User: The target is pyridoxine 5'-phosphate synthase from Anaplasma marginale: MQLGVNVDHVATLRNLRSTAYPDVVRIASKAVECGADFITVHLREDRRHIRDGDVFALKKHLAVPLNLEMAATREMLEIAKKVAPRYVCLVPEKREEITTESGVDAKGMFEILAPVVSDLRQSGIGVTLFIEPEKEQVDYAKKLCADKVELHVGAYCLSKSQGELERIANAAAYSHEQGMECHAGHGIDYGTAATIATIRHVSALNVGHFLICESLLHGVGSAVRNMKKIILEQRHNA
The starting minibinder is: MRRFVEQDLARFRAALESPAFRATFRSDGEHDRYLARLATPAGQRNLRNFVRWLIEGDDDAPF

Backbone model:
């Protein structure tokens, strides 16, 4: 199982201090050294944390794939084509979302998403949709020709209920049946990572806020190595 | 890279305590518990070492 590390909140802290540190590229590089298989950043329209310069610097300096999270907008599409990240993950636009703590609505947003997915893929960029763990959302991700889905696991991470875990497992199995790679993200910590790592068809976890916060207490290397160890151990025991 | 000064740690700590950083947590309680972990002697020591590493560029990570 692969580990993606989202470094958005490194940029949050840098921006709150109006300084050059913490440096996004330096923290991301340390995460890679210690077990991160890819680096994720979300470039928002308002640039509230990650800035354009961070994305270009990460693309230039990283030894692993860059996963760019972005809304399906013309501005973000043009930036993605210039950066040429290995992957784009399409995430919801707040004002256009029907649900507030959810992935993209691949069905309701189909007409907006379809030309963006097509253009990205024609440009050689792999496309992930960040979706709720629901069969219908997986169906529409397939219809959009996405290469991957990332399942929103926030409801499970909050409740830890067996019912929410079963939703994730069912959507992951269905994504595999549809020929799409399946990732999981949002709200993951050490405990929930251990449980989600037992789901056969989830091939990667994307972890951000928790790992950045742990890094301040224990160091970037310790936090990332521990997460990677947990993931690998649970796959062997599953 | 430059030398770490105590004001760097104070400003970094203020950022961690700020309303803007609090908003990144799922709840005010999660932020409170996180700050409590940072307030322990070990947490204070680790944060100082981390901020020094961020500023001075020393590749010998304290962790």
Where do they meet?

Expert: The binder's four helices cover target residues around H9 to K30 and H209 to G219. All structures and outcomes here are computed, with no measured affinities behind them.

User: The first step changes binder T to D at position 24 and R to Y at position 26. T24 touches target H9 and hydrogen-bonds to H209; binder R26 touches target L158. Is less affinity predicted?

Expert: Yes, far less. No reliable pose emerges, so neither edit can be singled out. The start remains the parent, the best design so far.

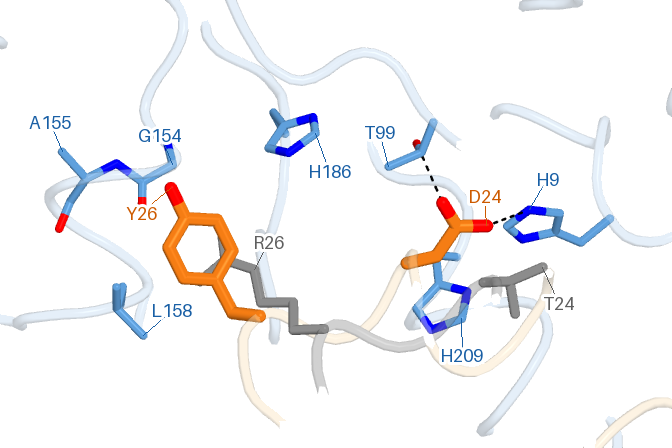
T to D at position 24 and R to Y at position 26 near target H9, L158 and H209, with old side chains gray, new orange and target blue. Each close-up shows one of several predicted models, with close polar atoms joined by dashes; the discussion ignores those that don't recur across predictions.

User: What about D to I at position 8, L to G at 47 and L to I at 54? The originals contact target Y21, L216 and Y21/P22, respectively. Better or worse?

Expert: Predicted binding is far worse, without a dependable pose. Losing D8's hydrogen bond or putting glycine in a helix could contribute.

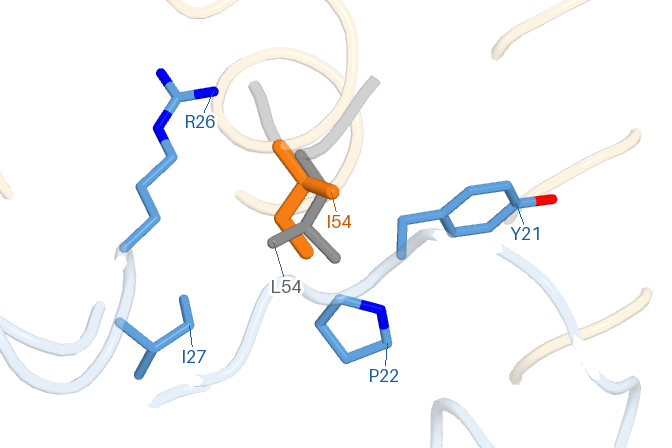
L to I at position 54, near target Y21 and P22.

User: Do D to V at position 8 and L to W at 47, by target Y21 and L216 again, favour binding?

Expert: They strongly disfavour it in the prediction, leaving the pose uncertain. Both this step and the previous one replace D8 and L47, suggesting at least one matters.

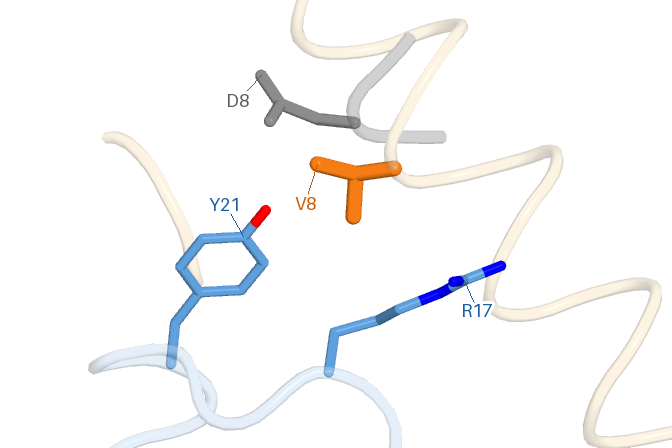
D to V at position 8, near target R17 and Y21.

User: Binder F21 touches target L13. Does F to W at position 21 cost affinity?

Expert: No, predicted affinity is about the same, so the parent stays. The larger ring also reaches target H9, T12 and L16, without evident benefit.

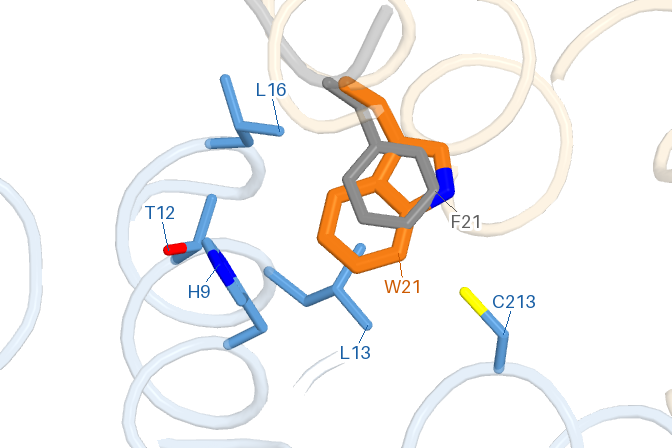
F to W at position 21, near target H9, T12 and L13.

User: Should I order F to M at position 12 with Y to F at 34? F12 touches target R17, P22 and L216; Y34 touches target C213 and L217.

Expert: Expected binding hardly changes, and neither edit is kept. M12 retains only target R17, and F34 loses a hydrogen bond to target C213's backbone, so the lost contacts seem dispensable or compensated.

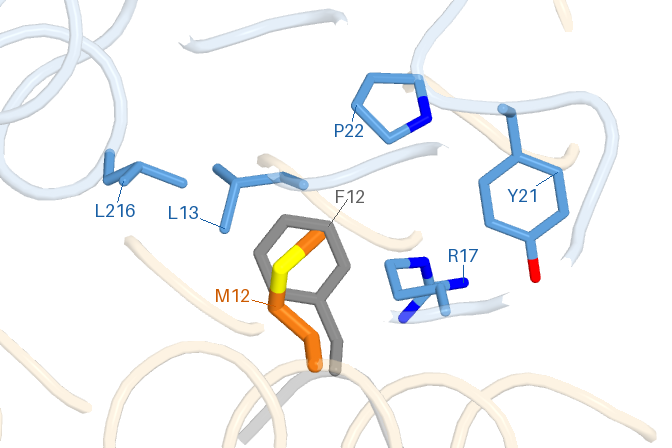
F to M at position 12, near target R17, P22 and L216.

User: Do A to E at position 20 and L to Q at 54 favour binding? A20 meets target L16; L54 meets target Y21, P22 and R26.

Expert: They favour predicted binding, and both enter the parent. E20 still touches target L16. Q54 keeps the Y21 and P22 contacts and hydrogen-bonds to target D23's backbone. Its amide may suit this partly polar site, though the edits share the credit.

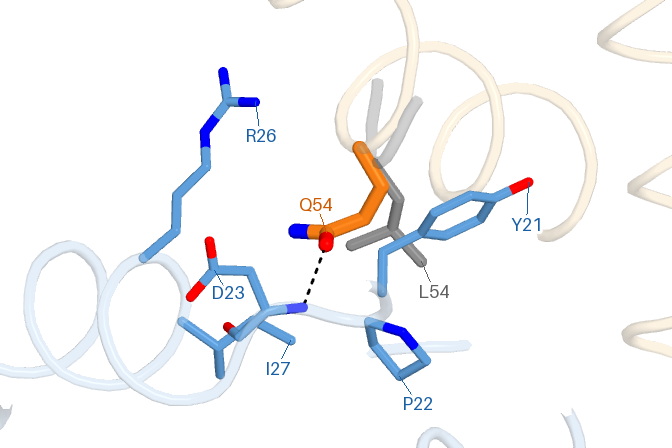
L to Q at position 54, near target Y21, P22 and D23.

User: Does affinity fall with F to W at position 21 and I to V at 55? Binder F21 now touches target L13 and C213; I55 touches target Y21.

Expert: No, modelled affinity holds level, and the parent stands. W21 adds target H9 and T12, while V55 still reaches target Y21.

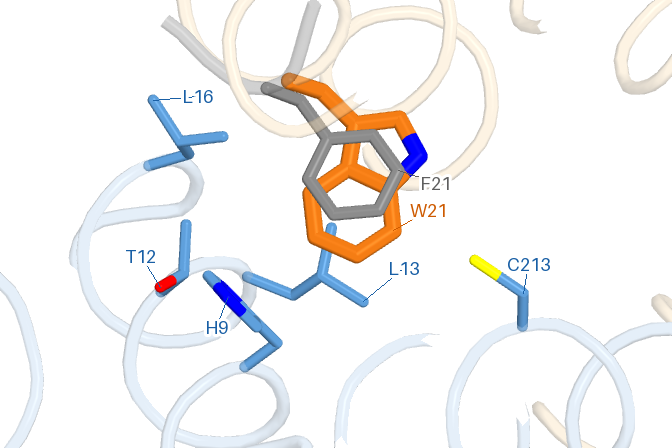
F to W at position 21, near target H9, L13 and C213.

User: Take those two edits plus Y to F at position 34, whose tyrosine hydrogen-bonds to target C213. Better or worse?

Expert: Slightly better, by prediction; all three carry forward. F34 lies against target C213 and L217 without that bond. This edit alone separates the two steps, so a plain ring may suit that nonpolar patch in this background.

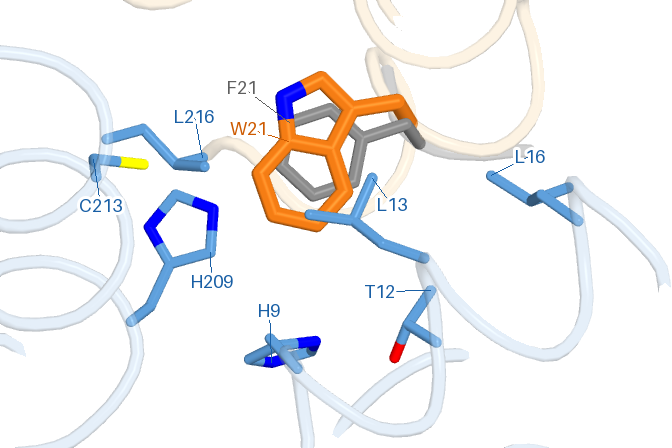
F to W at position 21, near target H9, T12 and L13.

User: Do M to A at position 1, F to L at 12 and Q to M at 54 help? M1 has no stable contact, F12 touches target R17, P22 and L216, and Q54 bonds to target D23.

Expert: They seem neutral in the prediction and are not kept. L12 touches only target R17, and M54 loses the D23 bond. New contacts between binder R11 and target R17 may compensate.

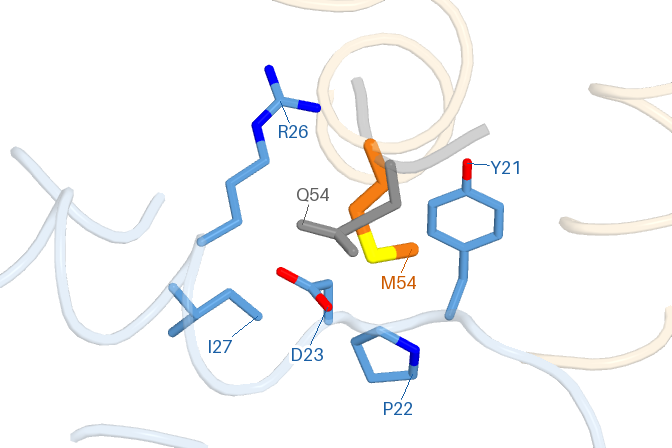
Q to M at position 54, near target Y21, P22 and D23.

User: Binder F50 rests on target P22, I27 and L216. Does F to L at position 50 retain less affinity?

Expert: No, it is predicted to hold slightly more, and becomes the parent. L50 only grazes target L216, which binder W21 and F34 now reach. The contacts don't clearly explain the gain.

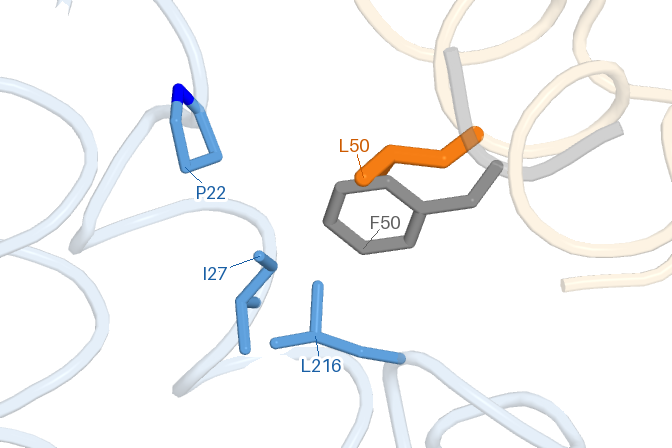
F to L at position 50, near target P22, I27 and L216.

User: How about M to P at position 1, F to M at 12 and L to F at 50? M1 lacks a steady partner, F12 touches target L13, R17 and P22, and L50 grazes target L216.

Expert: Computed binding improves slightly, making this the parent. P1 stays off the interface, M12 touches target R17 and P22, and F50 regains its earlier contacts. Since leucine at 50 was slightly preferred before, the other edits may supply the gain.

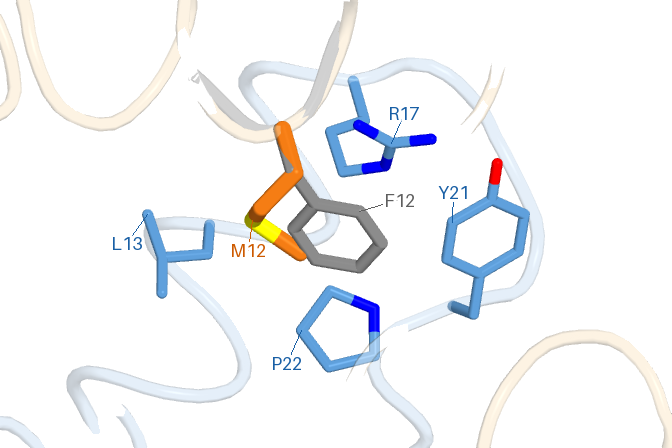
F to M at position 12, near target R17 and P22.

User: Do S to I at position 18, R to V at 37 and G to Q at 57 favour binding? S18 and G57 skim target L16 and R26; R37 salt-bridges target E214.

Expert: The prediction leans neither way, so the parent stays. V37 loses the bridge, perhaps offset by I18 against target L16 and Q57 hydrogen-bonding to target Y21.

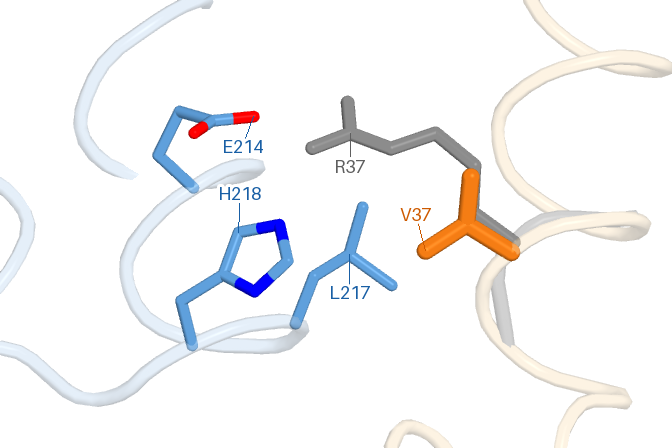
R to V at position 37, near target E214, L217 and H218.

User: Is affinity lower with F to G at position 25 and F to H at 63? F25 covers target H209 and C213; F63 touches target G219.

Expert: Yes, predicted affinity drops, and both are discarded. G25 scarcely reaches target H209, while H63 meets target K30 and G221. Losing the ring at 25 is a plausible cause, though not isolated.

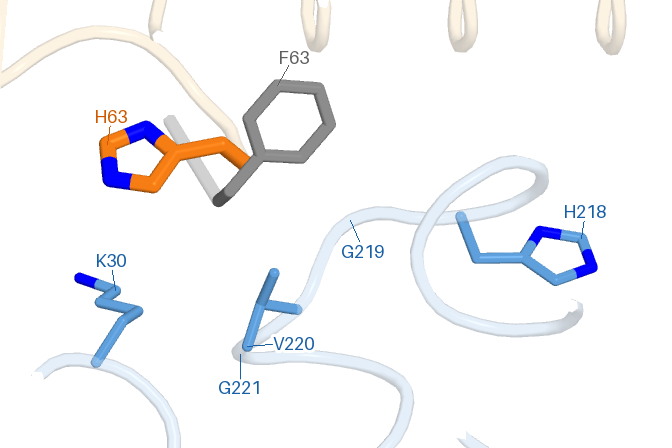
F to H at position 63, near target K30, G219 and G221.

User: Consider M to F at position 12, N to E at 46 and Q to L at 54. M12 touches target R17 and P22; N46 and Q54 hydrogen-bond to the target backbone at L217 and D23. Better or worse?

Expert: Far worse in the model; the parent stands. F12 shifts to target L216, and both backbone bonds vanish. Other variants tolerate F12 and L54, so suspicion falls on E46, whose carboxylate cannot donate a hydrogen bond.

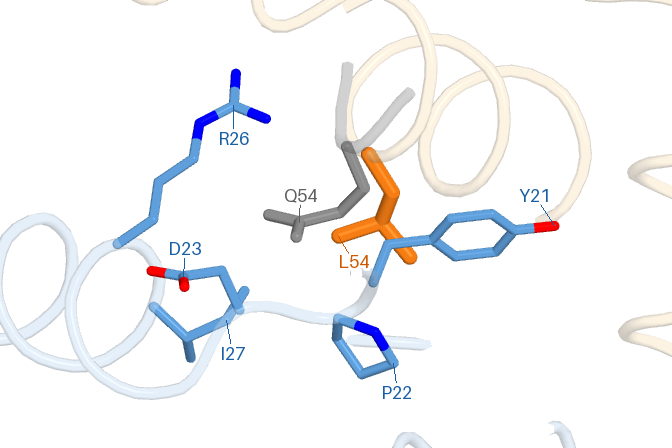
Q to L at position 54, near target Y21, P22 and D23.

User: Do R to D at position 11, F to Y at 34 and Q to M at 54 favour binding? R11 brushes target R17 and Y21, F34 touches target C213 and L217, and Q54 bonds to target D23.

Expert: Predicted binding is about level, and none is kept. D11's backbone bonds to target R17 and Y34 to target C213, possibly balancing the lost D23 bond.

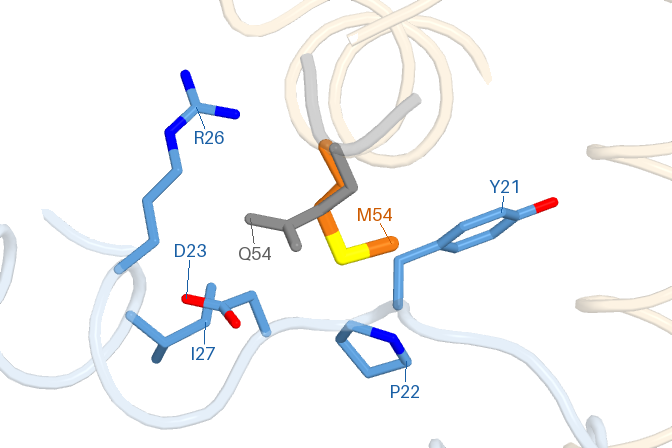
Q to M at position 54, near target Y21, D23 and I27.

User: Do N to Q at position 46 and Q to E at 54, replacing the amides bonded to target L217 and D23, leave less affinity?

Expert: Yes, less is predicted, so the parent stays. Both backbone bonds disappear, although E54 salt-bridges target R17. Glutamine may be too long at 46, and glutamate a poor backbone partner at 54.

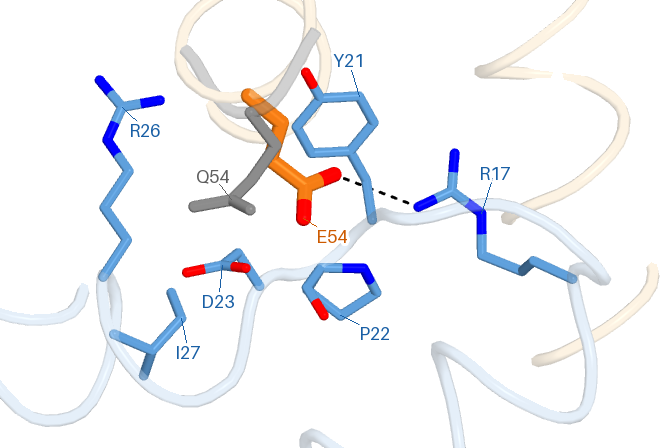
Q to E at position 54, near target R17, Y21 and D23.

User: Which design ranks highest, and what does this target want?

Expert: The parent carrying P1, M12, E20, W21, F34, Q54 and V55 is predicted to bind far better than the start: PRRFVEQDLARMRAALESPEWRATFRSDGEHDRFLARLATPAGQRNLRNFVRWQVEGDDDAPF

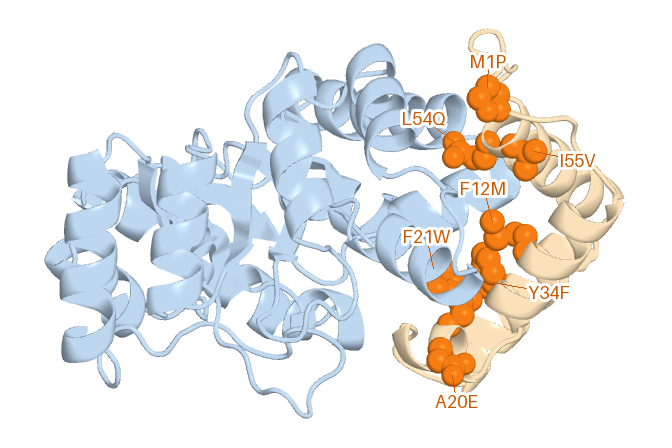
The final complex, with target pale blue, binder pale orange and side chains differing from the start as orange spheres.

The predictions favour hydrophobic cover: binder W21 on target H9, T12 and L13, F25 on target H209 and C213, and F34 on target C213 and L217. They also favour the amides N46 and Q54 against the target's backbone, and probably D8 beside target Y21. Binder positions 12 and 50 accept more than one nonpolar side chain.

Avoid glycine at 25, longer or acidic side chains at 46, replacing D8 and L47 together, and pairing D24 with Y26. Each warning comes from combined edits, so individual blame remains uncertain.